The nanobody covered a surface of an Actinomycetes acetone carboxylase (possibly a single domain of it) where aromatic side chains from strands and helices lay beside loops rich in arginine and lysine. All structures were computed, and every verdict on binding came from a prediction of the interface, not a measurement.

Target sequence: MADSGPAETRCSRRDCRASATWALVWNNPKVHTPDRRKVWVACDEHREYLTSFLDARGFLREVTPMAEFEG

Starting nanobody: QVQLVETGGGLVQPGGSLKLSCAASGSSVSDANVGWYRQAPGKQRELVATMNNDGVTYSEDSVKGRFTISRDNAKNTVYLQMNSLKPEDTAVYYCNAWWESRPGEEYWGQGTQVTVSS

Computed backbone of the complex, before any changes:
């Protein structure tokens, strides 16, 4: 266990080991209430890819730097 | 690798029924977000029905009450029961799957033709 502070969150993209720098809040408005908050996290490399995936489906609600993300 | 294969399309008269199947391999559909889409010639692909990973379903207004999405986890297969078919339902129907645990990954089948004509 090499955690020396708050657990470093890794990018949600499968097989990515980079630190997450962006929080992507989303929900599926066809099946979730508007206040449902699901979160994917992304590194800089995958931010655009994951936001585009969510946005194309109308799921994207918030894109926030991890340093500013409160939940 | 995840593969999706649709079957069950064909020619049917107006008012008829068809049941489409989407057999999945390479991952379980039990916790997938799955959906059926369709594309008529010269038109954009459009959503028909979805089922999220918790089993909650949604259908577009144009098919609500006529089409029902379901899945059989033991057979790793997703279905679309289509009743009261109309000529406007003529299209290639595609199965789609993606998992919340695999952000950004989605998979499509090759499609199956449904033709509703007298």
């Amino acid at each position: 266990m090499a955690d020396s502070g708050p657990a470093e969150t890794r990018c949600s993209r499968r097989d990515c080991r980079a630190s997450a720098t962006w929080a992507l809040v989303w929900n599926n408005p066809k099946v979730h209430t508007p206040d449902r908050r699901k979160v994917w996290v992304a590194c800089d490399e995958h931010r655009e890819y994951l936001t585009s995936f969510l946005d194309a489906r109308g799921f994207l609600r918030e894109v926030t730097p991890m340093a500013e993300f409160e939940g | 690798q995840v593969q999706l294969v649709e079957t069950g399309g064909g020619l049917v008269q107006p008012g008829g029924s068809l049941k489409l199947s989407c057999a999945a391999s390479g991952s379980s559909v039990s916790d997938a977000n799955v959906g059926w889409y369709r594309q008529a010639p010269g038109k954009q692909r459009e959503l028909v029905a979805t089922m999220n990973n918790d089993g909650v379903t949604y259908s577009e207004d144009s098919v609500k009450g006529r089409f029902t999405i379901s899945r059989d986890n033991a057979k790793n297969t997703v279905y679309l029961q289509m009743n009261s078919l109309k000529p406007e339902d003529t299209a290639v129907y595609y199965c789609n799957a993606w998992w919340e645990s695999r952000p950004g990954e989605e998979y499509w089948g090759q499609g199956t033709q449904v033709t509703v004509s007298s």

Residues were numbered sequentially along each chain, not by an antibody scheme. Each design placed substitutions in the template, the best nanobody so far, and replaced it only by outranking it.

P103L was computed to be unfavorable. In CDR3, proline had rested against target Ser12, Trp40 and Leu50. Leucine may have been too large there, but the design had no reliable pose to show it.

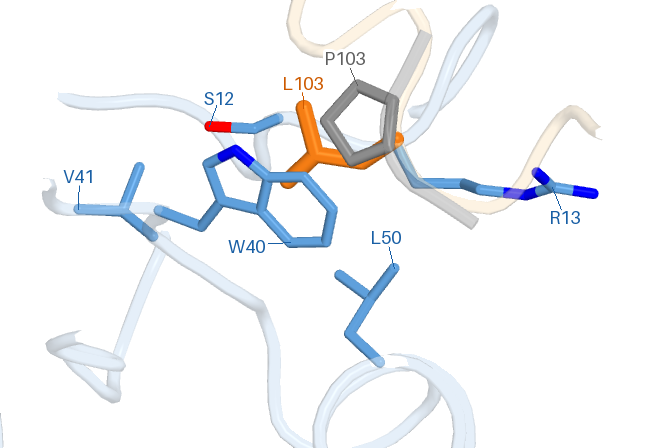
P103L is shown near target Ser12, Trp40 and Leu50, with the old side chain gray, the new one orange and target residues blue. These views use one predicted model apiece and draw its polar contacts as dashes; the description keeps to bonds found in a majority of the models.

With Y58S/E100L, predicted affinity fell sharply. Binder Tyr58 (CDR2) had lain against target Lys30, while Glu100 (CDR3) had touched target Trp26 and formed a salt bridge with Lys38. Leucine could not supply that charge, though the pose was uncertain and either substitution could have been responsible.

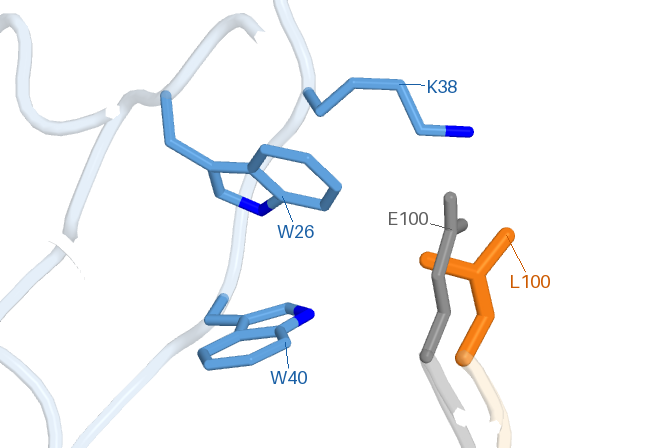
E100L is shown with target Trp26, Lys38 and Trp40.

Y58K/W98Y came out behind in the prediction. CDR3's Trp98 had sat among target Trp26, Trp40, Phe53 and Phe59. Tyrosine's hydroxyl might have suited those rings poorly, or the new lysine might have repelled target Lys30; no dependable pose distinguished the two.

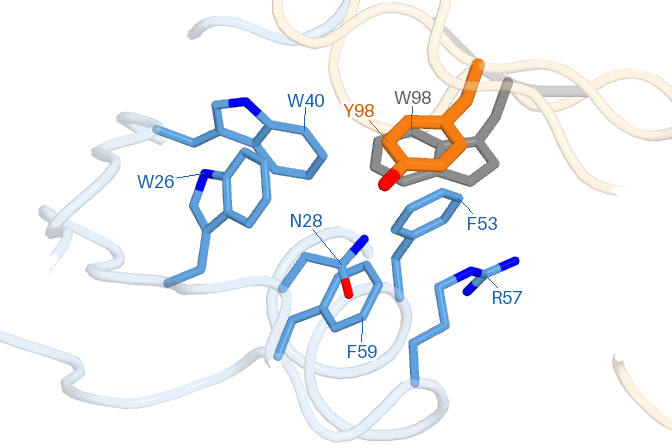
W98Y is shown among target Trp26, Trp40, Phe53 and Phe59.

N52D/P103A raised predicted affinity and became the template. CDR2's Asp52 touched target Val31 as asparagine had, and alanine kept proline's contacts with target Ser12, Trp40 and Leu50. An added acid plausibly suited this basic surface, but the unchanged contacts did not explain the gain.

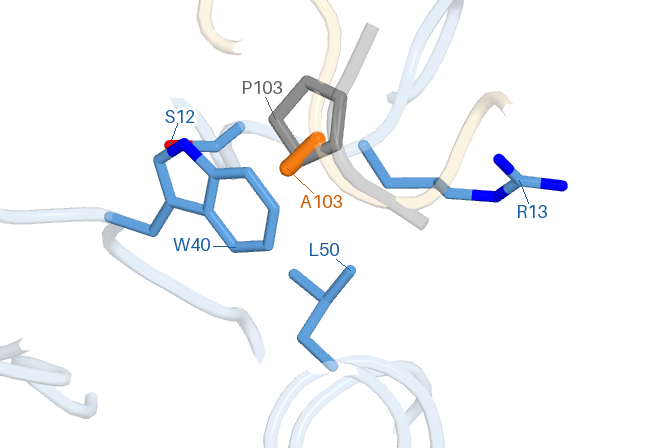
P103A is shown beside target Ser12, Trp40 and Leu50.

V56L/W98F came out ahead in the prediction and was carried forward. In CDR2, Leu56 only grazed target Val31 and His32, where valine had packed against Val31. The smaller ring at binder position 98 kept target Trp26 and Phe59 but drew away from Trp40 and Phe53. Binder Asp52 and Asn53 gained hydrogen bonds to target His32 and Lys38, respectively, perhaps outweighing the one Tyr58 lost to target Lys30.

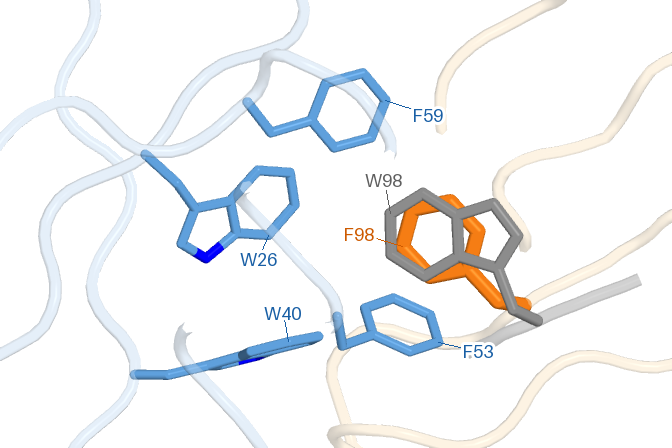
W98F is shown among target Trp26, Trp40, Phe53 and Phe59.

E100G/E106G was computed to be strongly unfavorable. These CDR3 glutamates had formed salt bridges with target Lys38 and Arg57 and leaned on Trp26 and Phe53. Glycines preserved a backbone hydrogen bond to target Trp40, but gave up the charge pairs and most of the packing, and may have loosened the loop.

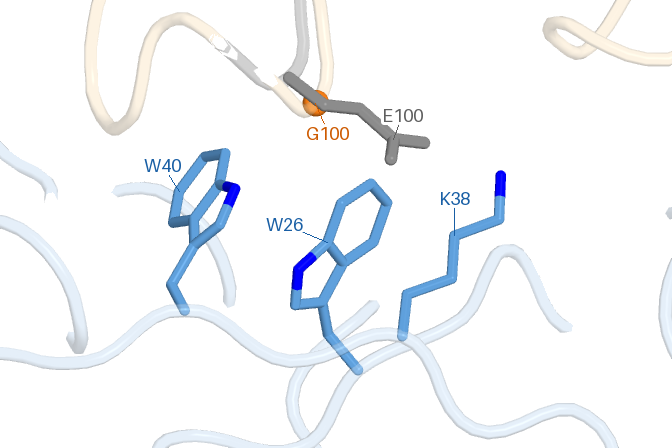
E100G is shown with target Trp26, Lys38 and Trp40.

Predicted affinity fell steeply with T57V/G104W. CDR2 position 57 remained marginal to target Val31. In CDR3, Gly104's backbone hydrogen bond to target Tyr49 gave way to glancing tryptophan contacts. Binder Ala103 also lost target Leu50, and Glu105 its salt bridge to target Arg14, suggesting that the bulk displaced the loop.

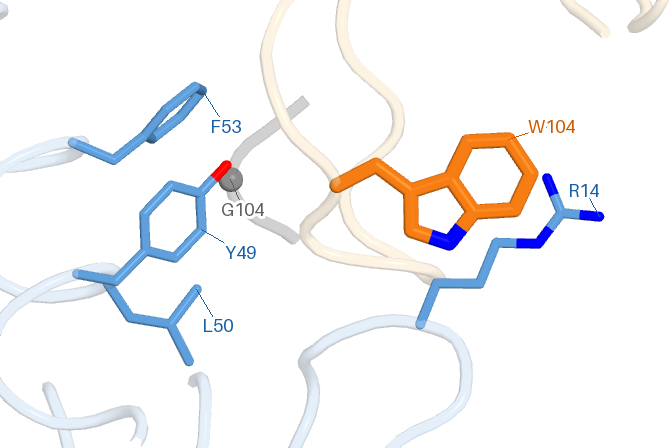
G104W is shown near target Arg14, Tyr49 and Phe53.

N33I was computed to be favorable and entered the template. This CDR1 asparagine had made no consistent contact, whereas isoleucine reached target Trp26, a natural partner for a hydrophobic side chain. Binder Asp52 gained a salt bridge to target Lys38 and packing against His32, to which binder Asp54 now hydrogen-bonded. These gains apparently outweighed contacts lost at target Lys30 and Val31.

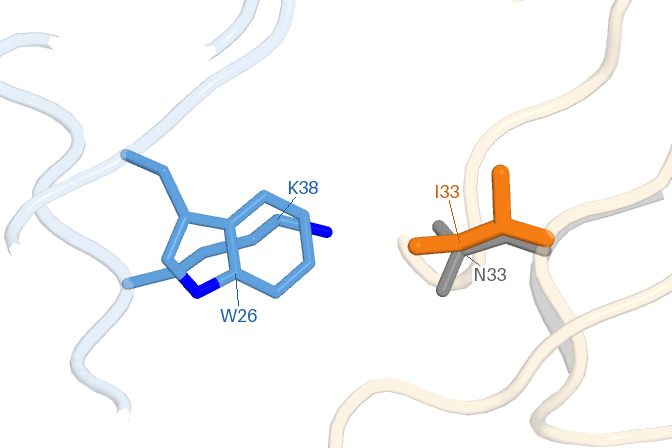
N33I is shown beside target Trp26 and Lys38.

Y58R/Y107H came out far behind in the prediction. Arginine replaced tyrosine's packing on target Lys30 with hydrogen bonds to the backbone of Pro29 and Lys30, and CDR3 position 107 lost a faint contact with target Arg14. The binder seemed to shift: its Ile33 left target Trp26 for Val31, and its Asp52 lost the bridge to target Lys38.

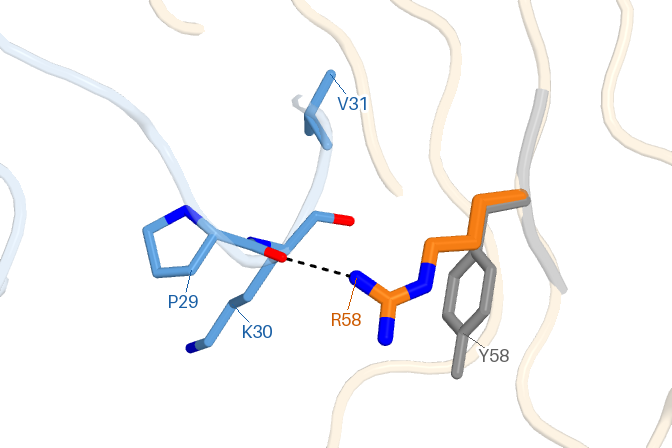
Y58R is shown near target Pro29, Lys30 and Val31, with the old binder laid onto the new pose.

D54S lowered predicted affinity. CDR2's Asp54 had hydrogen-bonded to target His32 and paired with Arg36, and the shorter, neutral serine held neither. Binder Asp52 also lost its bridge to target Lys38, suggesting that the two acids worked together.

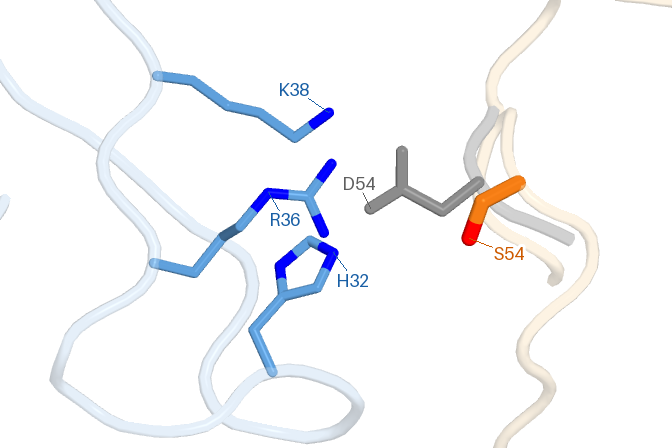
D54S is shown with target His32, Arg36 and Lys38.

T50S/G104S was computed to be highly unfavorable. CDR2's Thr50 had only brushed target Asn28, while binder Gly104 had bonded to target Tyr49. That made the glycine the likelier loss, although the design could not be placed reliably.

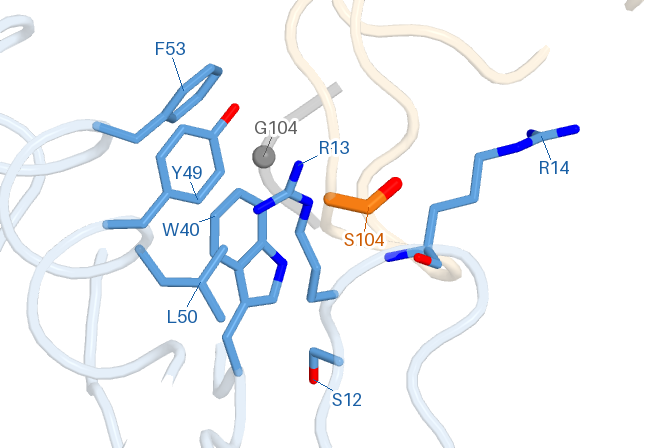
G104S is shown near target Tyr49, Leu50 and Phe53.

For the double reversion D52N/A103P, predicted affinity fell a long way. Proline touched the same residues as alanine. Asparagine kept the hydrogen bond to target His32 but lost the bridge to Lys38, and binder Asn53 and Asp54 lost hydrogen bonds too. This pointed toward the missing charge, without excluding an effect of proline.

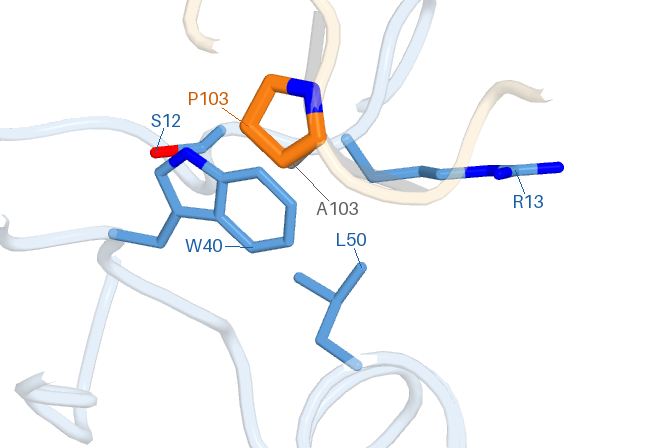
A103P is shown beside target Ser12, Trp40 and Leu50.

In the prediction, L56F/E100Y finished far behind the template. Phenylalanine only skimmed target Val31, against which the template's leucine now packed. Tyrosine lay against target Trp26, Val39 and Trp40 and bonded to the Val39 backbone, but this apparently could not replace the salt bridge to Lys38.

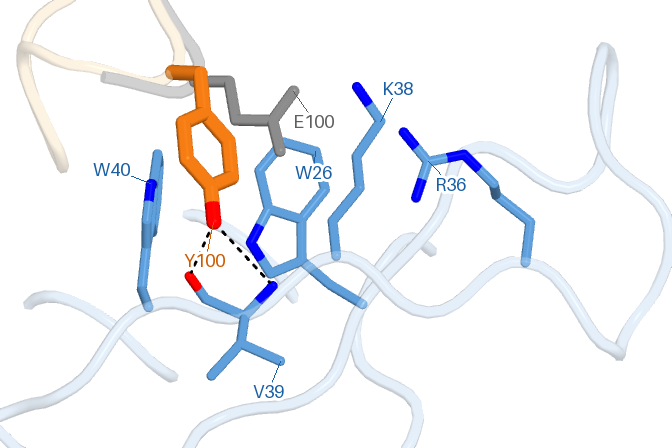
E100Y is shown with target Trp26, Lys38, Val39 and Trp40.

T57M/A103N brought a large fall in predicted affinity. Binder Thr57 had scarcely met target Val31, whereas Ala103 had nestled against target Ser12, Trp40 and Leu50. A larger, polar asparagine probably suited that mostly hydrophobic spot poorly, though no trustworthy pose emerged.

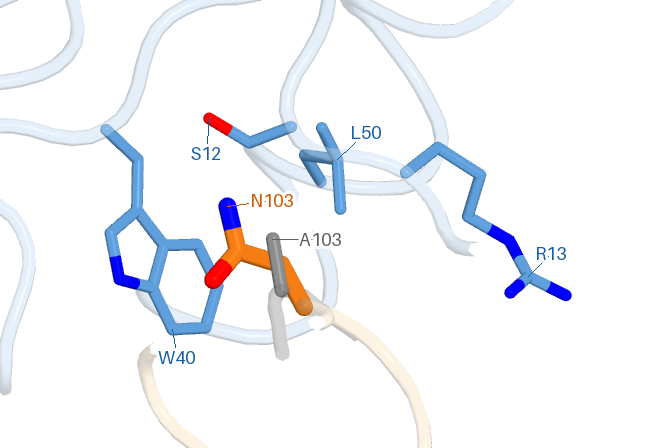
A103N is shown beside target Ser12, Trp40 and Leu50.

I33R/G104A was computed to be very unfavorable. Arginine replaced the hydrophobic partner of target Trp26 with a positive charge near Lys38, and alanine added a methyl group where the binder backbone had bonded to target Tyr49. Either could have hurt, and the pose was too uncertain to say which.

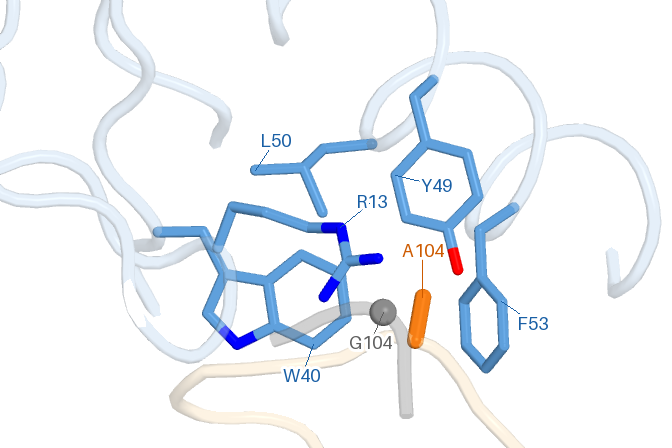
G104A is shown near target Tyr49, Leu50 and Phe53.

Predicted affinity dropped sharply on the reversion L56V. Both side chains packed against target Val31, but with valine, binder Asp52 lost its packing on target His32 and Asp54 its hydrogen bond to that residue. The longer leucine may therefore have helped indirectly, by positioning CDR2.

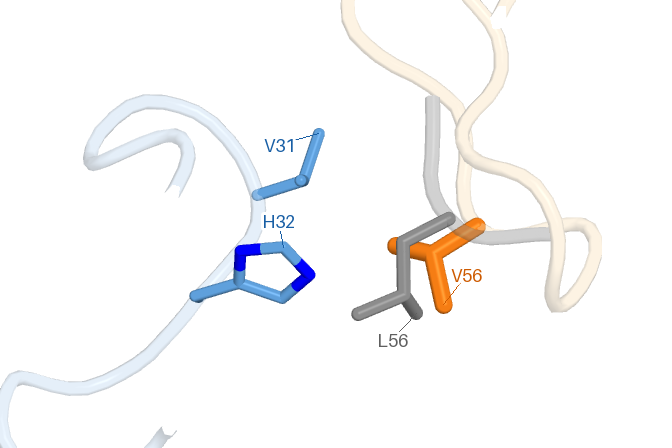
L56V is shown with target Val31 and His32.

E100W came out far behind in the prediction. Tryptophan retained the contact with target Trp26 and the backbone hydrogen bond to Trp40, but not the salt bridge to Lys38, and binder Phe98 lost contact with target Arg57. As a lone substitution, it gave the clearest sign that this position needed charge more than bulk.

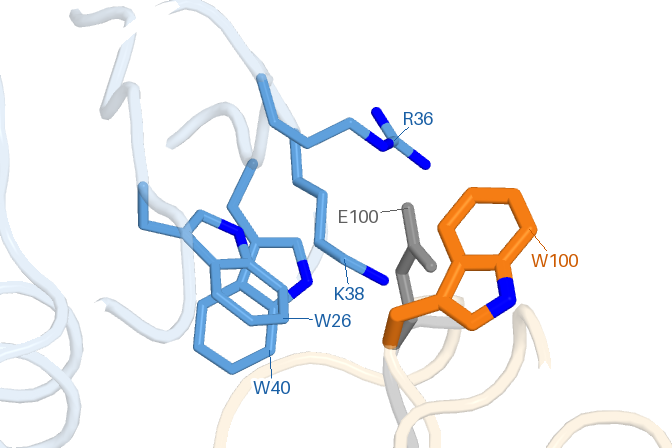
E100W is shown with target Trp26, Lys38 and Trp40.

G104Y/Y107M was computed to be strongly unfavorable. Binder Tyr107 had hardly reached target Arg14, so a large ring crowding the former glycine's approach to target Tyr49 seemed the likelier cause. There was no reliable pose to confirm it.

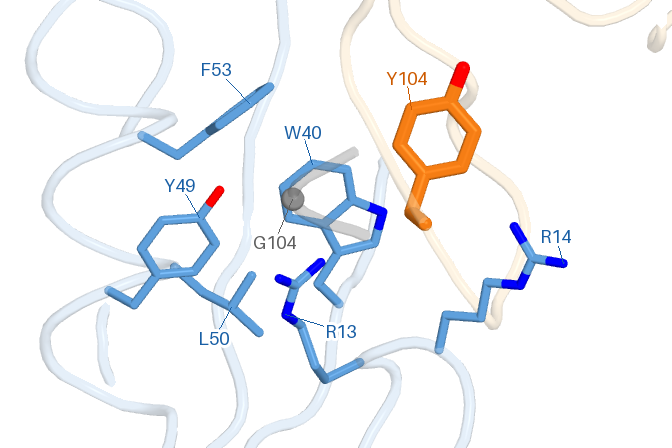
G104Y is shown near target Arg14, Tyr49 and Phe53, with the variant laid onto the earlier design's pose.

With D54Q/E105Q, predicted affinity fell greatly. Binder Gln54 lost the bonds to target His32 and Arg36, and CDR3's Gln105 still lay against target Arg14 but without a salt bridge. Binder Asp52 and Asn53 also lost their bonds to target Lys38. Neutral amides appeared to be poor stand-ins for acids on this surface.

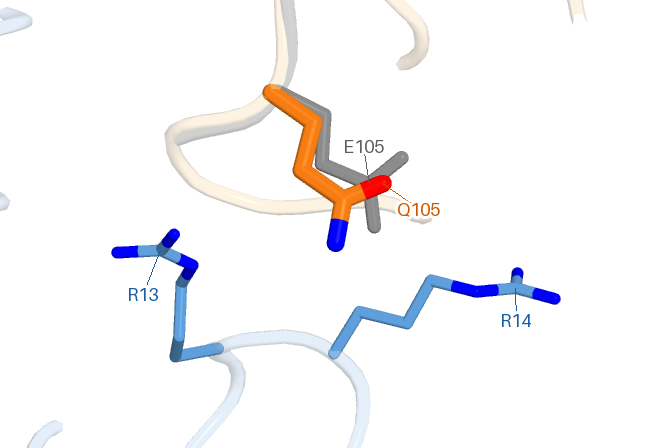
E105Q is shown beside target Arg13 and Arg14.

The best design overall was N33I/N52D/V56L/W98F/P103A, which came out far ahead of the starting nanobody in the prediction and had a confidently modelled interface.

Final nanobody: QVQLVETGGGLVQPGGSLKLSCAASGSSVSDAIVGWYRQAPGKQRELVATMDNDGLTYSEDSVKGRFTISRDNAKNTVYLQMNSLKPEDTAVYYCNAFWESRAGEEYWGQGTQVTVSS

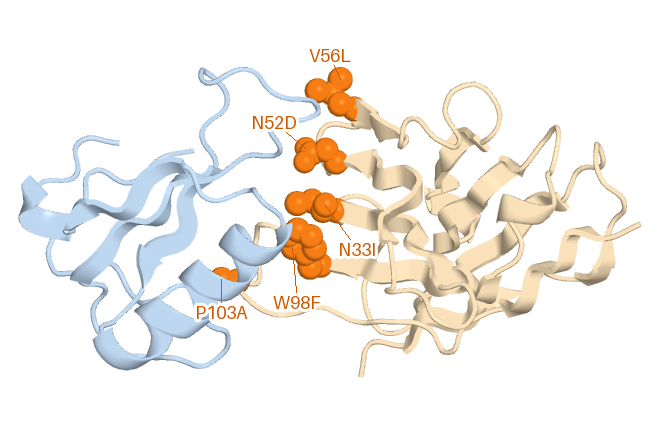
The whole final complex is shown with the target pale blue, the binder pale orange and the side chains that differ from the start as orange spheres.

The predictions favored a binder that met the target's aromatic patch with hydrophobic side chains of modest size: Ile33 on target Trp26, Phe98 among target Trp26, Trp40, Phe53 and Phe59, and a small Ala103 against target Trp40 and Leu50. Around these they favored acids, with binder Asp52 and Glu100 on target Lys38, Asp54 on target Arg36, Glu105 on target Arg14 and Glu106 on target Arg57. Binder Leu56 and Tyr58 covered target Val31 and Lys30, and binder Gly104 offered its backbone to target Tyr49.

Single substitutions supported binder Ile33, Asp54, Leu56 and Glu100 most directly; the other preferences rested largely on paired substitutions and contacts. The predictions argued against neutralizing the interface acids, placing a larger residue at binder position 103, adding any side chain at 104, or bringing positive charge to 33 or 58.